A binder for this site on Caenorhabditis japonica methanethiol oxidase had to cover a surface built mostly from loops, where aromatic and aliphatic side chains lie among acidic groups and polar backbone. The chemical problem was to bury the oily parts without leaving the polar ones short of partners. All complexes described here were computer models, and the binding outcomes were predicted from them, not measured.

Target sequence: MISTEWGSPNHIKEGFNPGHIAEKLYGNSVHIFDWEQKKHLQTIDLPMPQGALPLEVRYLHEPTSENAFVGCAFGSSIFRIHPDPQNPDKQTATLVAEIPSLKVTGWALPEMPALITDILISMDDRFLYVSCWLHGDIRQYDISDPAHPKLHSRVYVGGSV

Starting design, a 71-residue minibinder: NVAAAYNRMKQSVYDILERLGKGEISHREGKREFKELMDSTEREFANLGDPKAERQAMIILRPVNHLAFGQ

Predicted complex (target, then binder):
């Protein structure tokens, strides 16, 4: 009798070997953990309002890269997480993109934020894709220089409902 | 009114996720609280009698629930 026991997922943070750091994203804070020691290392408070609800983090696929991107759902913005130049043992967050709200007539609310949901990094670490749930588009940023994402294209996939 | 209900919903989402991140509630507790928020928000908007606003509120809450809790 063979029973394959499929335990809890081992790949909670795909696309990044956190070997030494794991992240939790809540409120307007990003938390850095040492995965091997199971130890909280740092809290980064994102500036408000742009830092509201950082729900997704994606790391560059290159194992030696020290870059991650964070999508803030309510803030409708993207932050880059990277080593602090003033304190290399620590991480810092830099705002790298903001998506403005749109006025939408006939809706119950006066302005409609983008509501960033999913973010994805291409396998070659060249592009960041940002899903704007309420606006109904996907934004593609060229992140060949991770410090300066450049809007490359937008694809409208339709609004929710 | 609808704007006030929307702001209460957003504040509740923020409060749950902030407490989760601070370790004040567990992942399981946060998941339960969020489900309760979704249910109560649906009732509140239904009582306002604005089905467009109700649908919009649920359209916002569902992806947040999925991203935060894998629902």
């Amino acid at each position: 009798m063979i029973s394959t026991e499929w335990g809890s997922p081992n790949h909670i943070k795909e696309g990044f070997n956190p070997g030494h750091i794991a992240e939790k994203l809540y409120g307007n804070s990003v938390h850095i953990f040492d995965w091997e020691q199971k130890k909280h290392l740092q809290t980064i408070d994102l500036p408000m309002p742009q830092g509201a609800l950082p729900l997704e983090v994606r790391y560059l696929h290159e194992p030696t890269s020290e870059n991650a991107f964070v999508g803030c759902a309510f803030g409708s913005s993207i932050f880059r997480i990277h080593p602090d130049p003033q304190n290399p043992d620590k991480q810092t967050a830099t705002l790298v993109a903001e998506i403005p709200s749109l006025k939408v007539t006939g809706w119950a609310l006066p302005e409609m934020p983008a509501l960033i949901t999913d973010i994805l990094i291409s396998m070659d670490d060249r592009f960041l894709y940002v899903s704007c749930w309420l606006h109904g588009d996907i934004r593609q940023y060229d992140i060949s220089d991770p410090a300066h994402p450049k809007l490359h294209s937008r694809v409208y996939v339709g609004g929710s409902v | 009114n609808v704007a006030a209900a929307y702001n209460r919903m957003k504040q509740s989402v923020y409060d749950i996720l902030e407490r989760l991140g601070k370790g004040e509630i567990s992942h399981r507790e946060g998941k339960r609280e969020f489900k309760e928020l979704m249910d109560s928000t649906e009732r509140e908007f239904a009582n306002l009698g604005d089905p467009k606003a109700e649908r919009q509120a649920m359209i916002i809450l569902r992806p947040v629930n999925h991203l935060a809790f894998g629902q």

In the starting model, binder helix 1 laid Y6 against target L109, K10 and V13 against F74, and Y14 and L17 against L53. Helix 3 met target W107 through Q56, W133 through I59 and P63, L134 through I60, and L55 through V64 and L67. Each trial made substitutions in the current lead, initially this design, and was compared with it.

Trial 1, V13I, Y14M and G21F, gave a far worse predicted binder, and the lead was kept. All three positions lay on helix 1, where V13 had touched target F74, Y14 had hydrogen-bonded to N28, and G21 had grazed Y26 and H31. The variant could not be placed reliably on the target. Losing the tyrosine or crowding the glycine site may have mattered, but the effects were not separable.

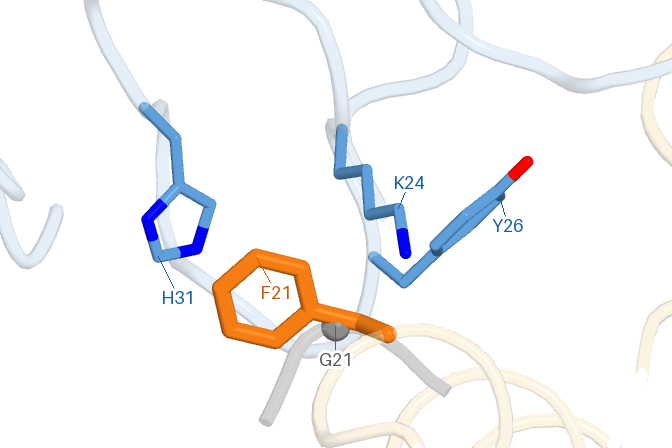
G21F near target K24, Y26 and H31, with the old side chain gray, the new one orange and target residues blue. Throughout, dashed lines are the polar contacts of just the one model drawn; the discussion ignores those that don't recur across predictions.

Trial 2 evaluated Y6H, L20I and L67K. This binder was predicted to bind about as strongly as the current lead, which stayed. Histidine preserved the contact with target L109, while I20 lost a marginal one with Y26. On helix 3, K67 still touched target L55 and formed salt bridges with target E56 and D118. Lysine's hydrocarbon stem and charged tip suited this mixed patch, though the set brought no net gain.

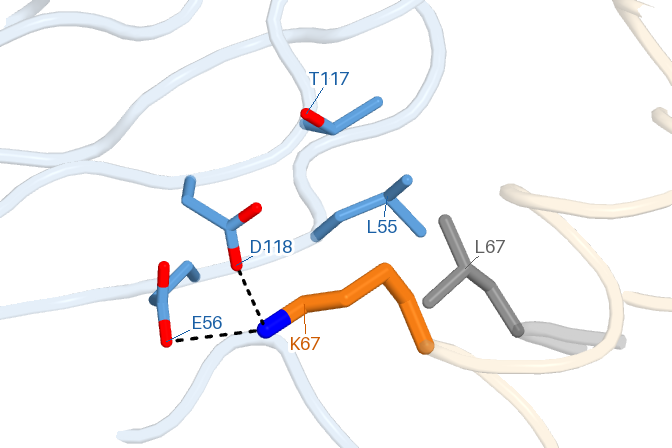
L67K with target L55, E56, T117 and D118.

For K52R in trial 3, the predicted outcome was essentially unchanged affinity, and it was not adopted. The helix 3 lysine had only brushed target G106, whereas arginine rested against it and hydrogen-bonded to its backbone. Such a bond at the interface edge may merely replace one to water.

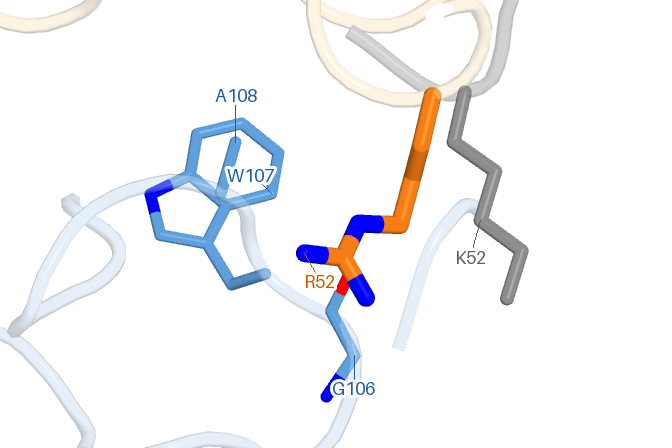
K52R beside target G106, W107 and A108.

Against the current lead, E18I in trial 4 was predicted to leave a far poorer binder and was discarded. E18, on helix 1, had made only a glancing contact with target G27, and the variant had no dependable pose. Isoleucine removed a charge and added branching near the backbone, but the contacts did not explain so large a loss.

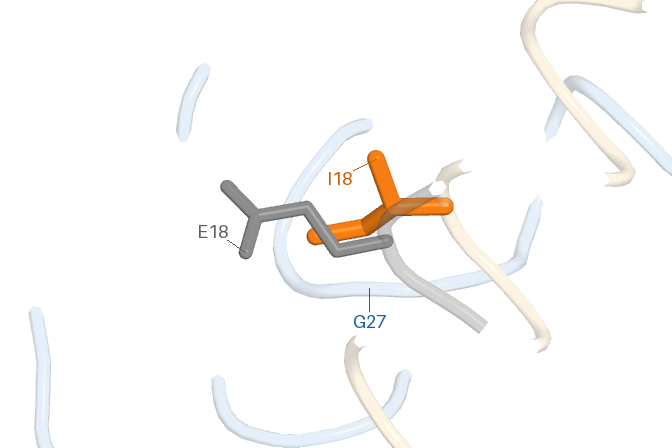
E18I next to target G27.

Trial 5, Y14F, L17K and G21A, gave no appreciable change in predicted binding, so the lead stood. F14 stayed against target G27 but lost the N28 hydrogen bond and the L53 contact. K17 left L53 for target L25, Y26 and G27, and A21 made no lasting contact. Binder V64 now reached L53, so gains may have offset losses.

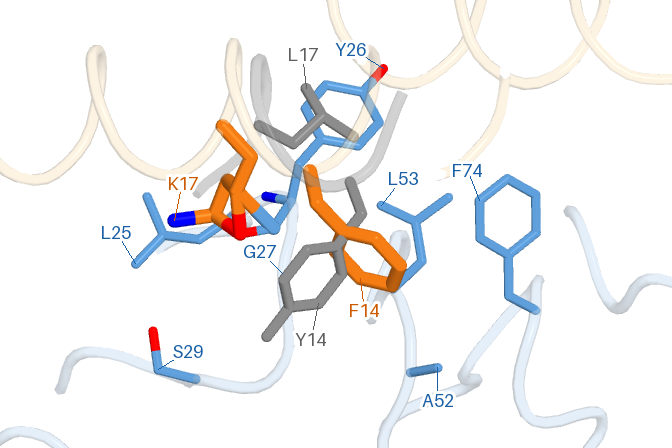
L17K and Y14F with target residues including Y26, G27, L53 and F74.

Trial 6 evaluated I59V and L67V on helix 3. This binder was predicted to bind more weakly than the current lead and was dropped. I59 had formed a backbone hydrogen bond with target W133, and L67 had covered target L55, E56 and T117. Valine is shorter and less favorable in helices, which could have hurt at either site, although no trustworthy pose was available to show it.

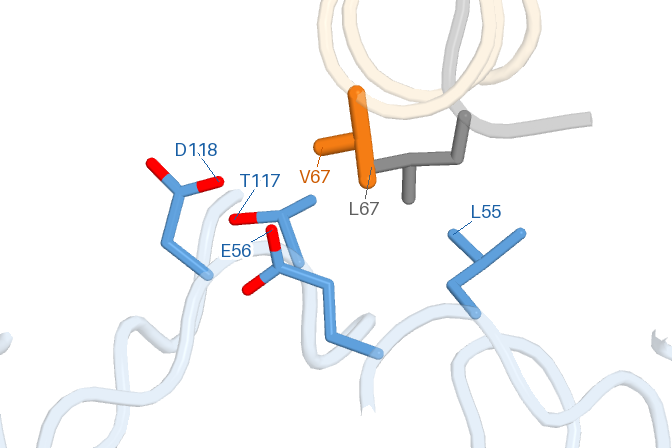
L67V with target L55, E56, T117 and D118.

For K10E, G21Y and K52R in trial 7, the predicted outcome was a loss of affinity, and none was kept. The placement of the variant was uncertain. Since K52R had been neutral alone, the likelier causes were the charge reversal beside target F74 or the large ring at position 21.

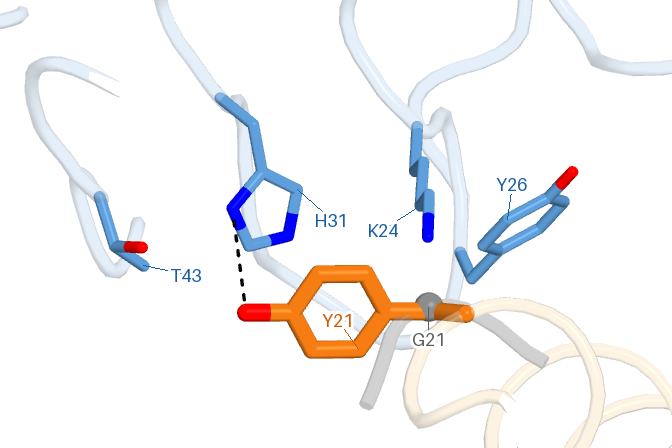
G21Y near target K24, Y26, H31 and T43.

Against the current lead, G21R in trial 8 was predicted to leave a poorer binder and was rejected. It too lacked a reliable pose. Phenylalanine, tyrosine and arginine at position 21 had all appeared in weakened designs, and alanine in a neutral one, suggesting little room near target Y26 and H31.

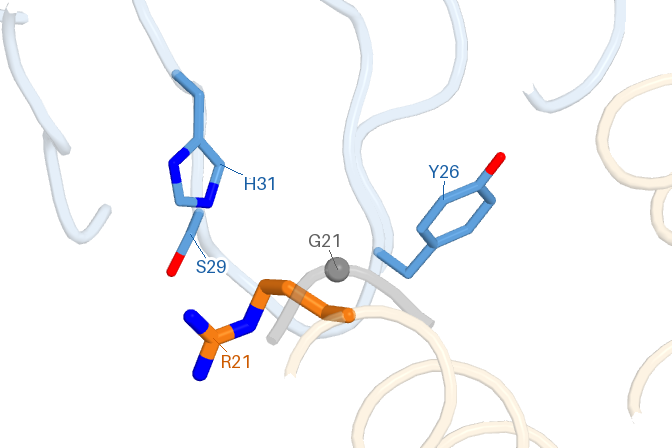
G21R near target Y26, S29 and H31.

Trial 9, V13T, gave a better predicted binder, which became the current lead. Threonine resembles valine in shape, with a hydroxyl replacing one methyl, and it kept the contact with target F74. The additions came elsewhere on helix 1: Y6 reached target P110, K10 formed a salt bridge with E111, and L17 met Y26. The benefit may therefore have come from a subtle reseating of the helix.

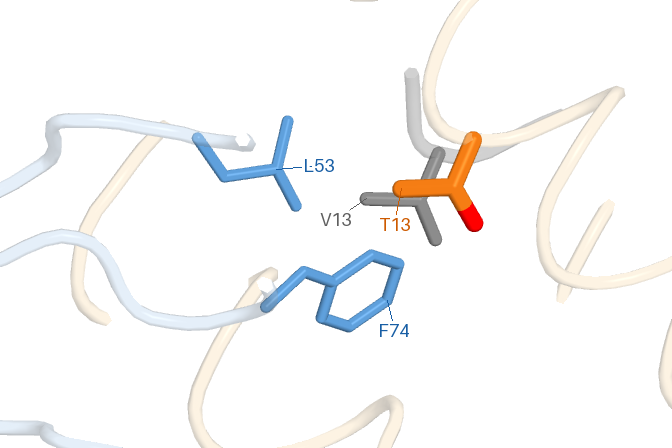
V13T with target L53 and F74.

Trial 10 evaluated H27Y on helix 2. This binder was predicted to bind more weakly than the current lead and was set aside. Histidine had skimmed target T4, and tyrosine only skimmed K24, but the binder shifted. Although I60 gained target W107, the Y6–P110, K10–E111 and F45–L109 binder–target contacts were lost, plausibly outweighing it.

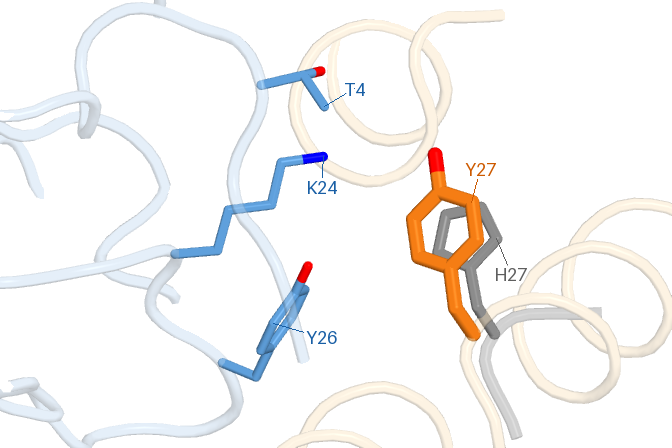
H27Y near target T4, K24 and Y26.

For Y6L and L67I in trial 11, the predicted outcome was a large loss of affinity, leaving the lead unchanged. Y6 had spanned target L109, P110 and E111, and L67 had rested on L55 and T117. No convincing pose emerged. Both replacements were hydrophobic, so the loss of a flat ring with a polar tip, or the altered branching at 67, may have been responsible.

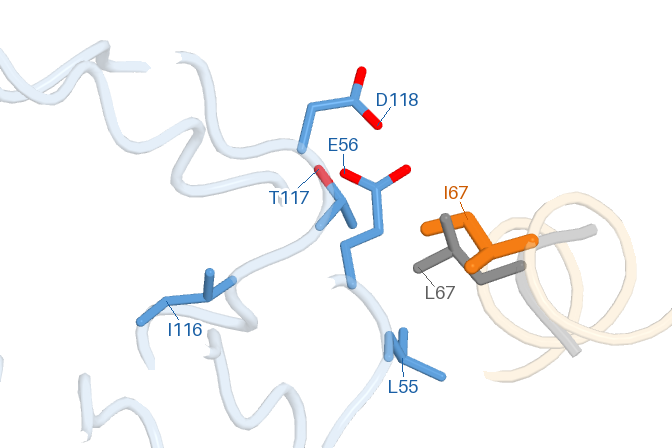
L67I with target L55, E56, I116, T117 and D118.

Against the current lead, L17Q and Q56L in trial 12 were predicted to leave a far poorer binder and were discarded. L17 had lain against target Y26 and L53, while Q56 had hydrogen-bonded to the backbone of G106 and A108. The variant could not be positioned with confidence. It put an amide on a hydrophobic patch and a hydrocarbon beside polar backbone, and either mismatch could have been costly.

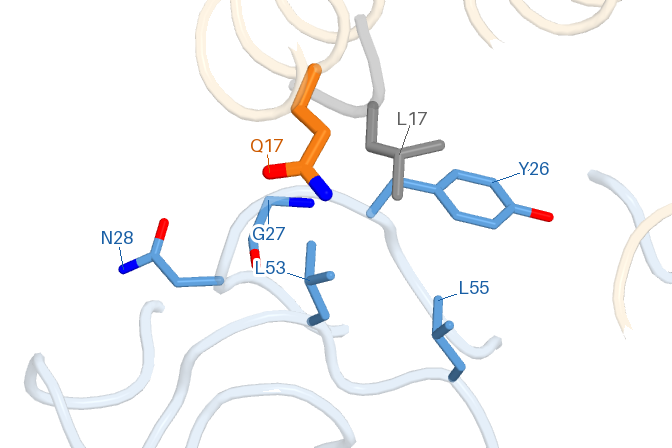
L17Q, with the variant laid onto the earlier design's pose, near target Y26, G27, N28, L53 and L55.

Trial 13, F45W, L67N and A68L, gave a worse predicted binder and was not carried forward. On helix 2, W45 lost the phenylalanine's contact with target L109. N67 kept L55 and hydrogen-bonded to the T117 backbone, while L68 exchanged a backbone hydrogen bond with Y26 for contact with L55. The binder moved, and its Y6, K10 and Q56 each lost a contact along target L109 to E111, which probably outweighed the additions.

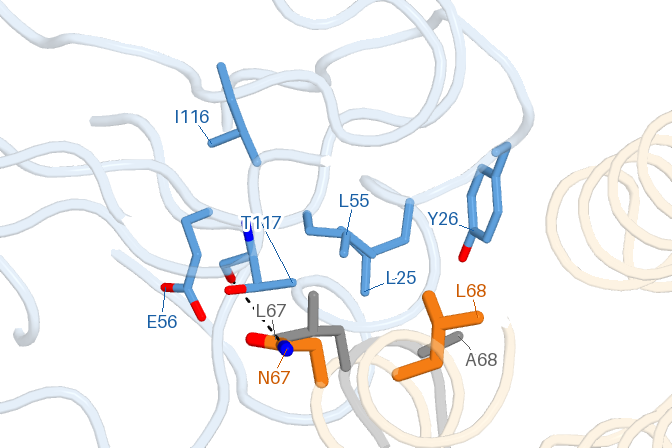
L67N and A68L with target residues including Y26, L55 and T117.

Trial 14 evaluated Q56E. This binder was predicted to bind far more weakly than the current lead, which was retained. Glutamate kept target W107 and the hydrogen bond to the A108 backbone, but lost the G106 bond and the L109 contact. The salt bridge from binder K10 to target E111 also disappeared. Unlike glutamine, a charged glutamate cannot donate a hydrogen bond, and in this pose it may have been buried with too few partners.

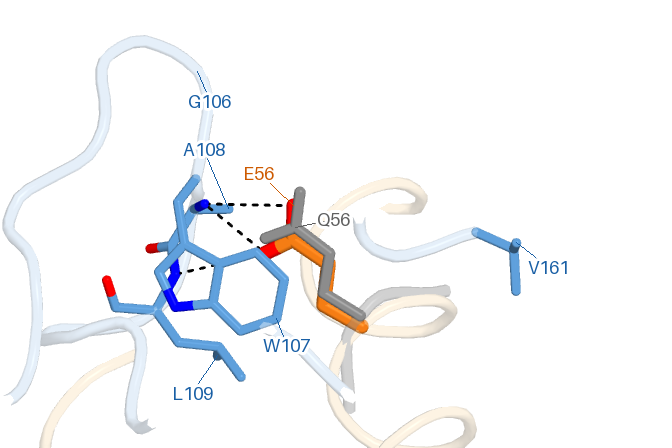
Q56E with target G106, W107, A108, L109 and V161.

For G21Y and G23S in trial 15, the predicted outcome was a large loss of affinity, and both were dropped. The model gave no credible pose. The result fitted the earlier signs of crowding at position 21, although replacing G23, a loop residue with no stable target contact, may also have strained the binder's turn.

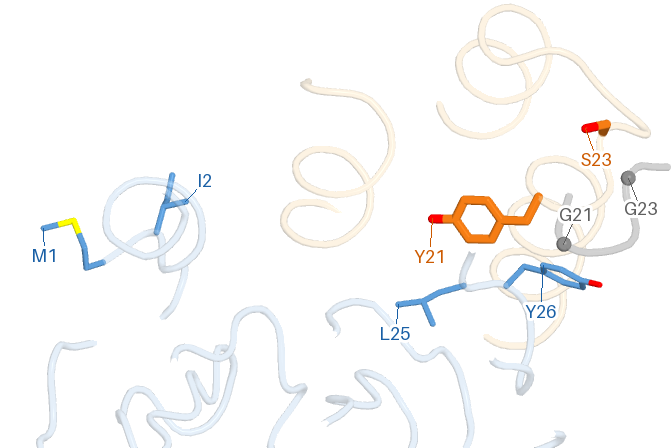
G21Y and G23S near target M1, I2, L25 and Y26.

Against the current lead, H27Y, Q56E and I59M in trial 16 were predicted to leave a far better binder, which became the new lead. In a shifted pose, E56 hydrogen-bonded to the backbone of both target A108 and L109. M59 lay against W107 in place of the former backbone bond to W133, and Y27 had no persistent contact. Binder Y14 gained target P49 and L17 traded Y26 for G27 and F74, while I60 left F74 and L134.

H27Y and Q56E had each lowered predicted affinity alone, so their effects depended on context. Flexible methionine may have allowed a seating that satisfied the glutamate, but I59M was never tested separately.

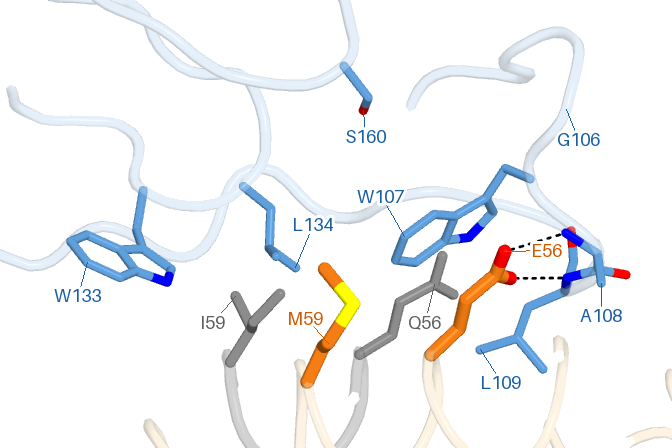
Q56E and I59M with target residues including W107, A108, L109 and W133.

Trial 17, Y14F, gave a worse predicted binder, so tyrosine stayed. Y14 had sat among target M48, P49, A52 and F74. Phenylalanine kept M48 and A52 but traded the other two for G27 and N28, and binder L17 and E18 also lost contacts. The hydroxyl may have helped position the ring in this pose, whereas its removal had been tolerated alongside other changes in trial 5.

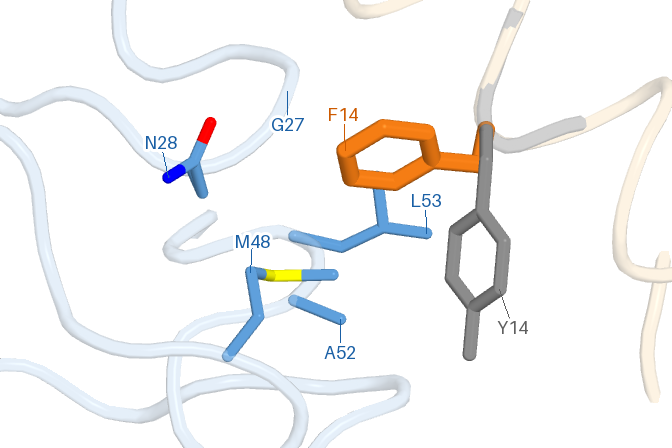
Y14F, with the old binder laid onto the new pose, near target G27, N28, M48, A52 and L53.

Trial 18 evaluated D15S on helix 1 and G30A on helix 2. This binder was predicted to bind more strongly than the current lead and replaced it. Neither position touched the target consistently before or after, so contacts did not explain the gain. Alanine may have steadied helix 2, but its effect was not separated from the removal of the charge at 15.

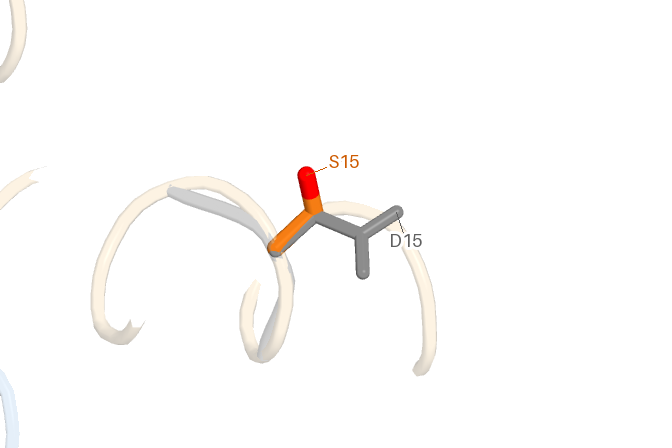
D15S, with no target residue close enough to be drawn.

This last design was the best overall, with a confidently modelled interface and far better predicted binding than the start. It carried V13T, D15S, H27Y, G30A, Q56E and I59M.

Final design: NVAAAYNRMKQSTYSILERLGKGEISYREAKREFKELMDSTEREFANLGDPKAEREAMMILRPVNHLAFGQ

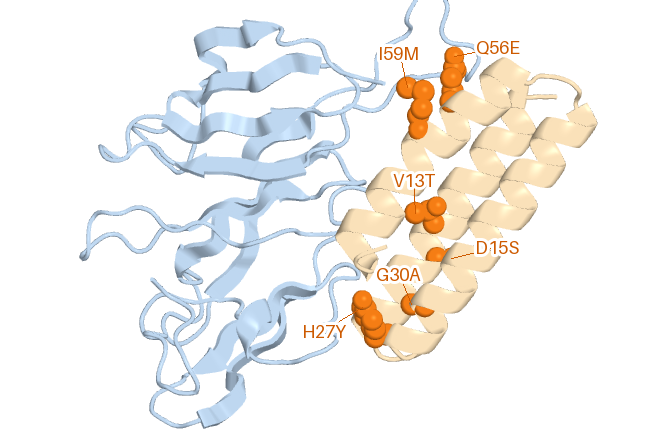
The final complex, with the target pale blue, the binder pale orange and side chains that differ from the start as orange spheres.

The predictions favored a binder that gripped the target loop from G106 to E111 while covering the hydrophobic surface around F74. At the loop, binder Y6 supplied a ring and a hydrogen bond to E111, K10 a positive charge for the same residue, and F45 a hydrophobic contact with L109. Position 56 needed hydrogen bonds to the target backbone, with glutamate favored only in the company of M59, against target W107, and Y27. Around target F74, M48 and L53, the models preferred threonine at 13 and tyrosine at 14, and retained leucine at 17. Binder I60, P63, V64 and L67 extended the nonpolar cover to target P113, L115, F74 and L55.

The predictions disfavored bulky side chains at 21, isoleucine at 18 and, on the evidence of combined substitutions only, valine or isoleucine at 67. Added polar contacts at 52 and 67 brought no evident advantage, while designs that lost contacts along target L109 to E111 were repeatedly predicted to bind more weakly.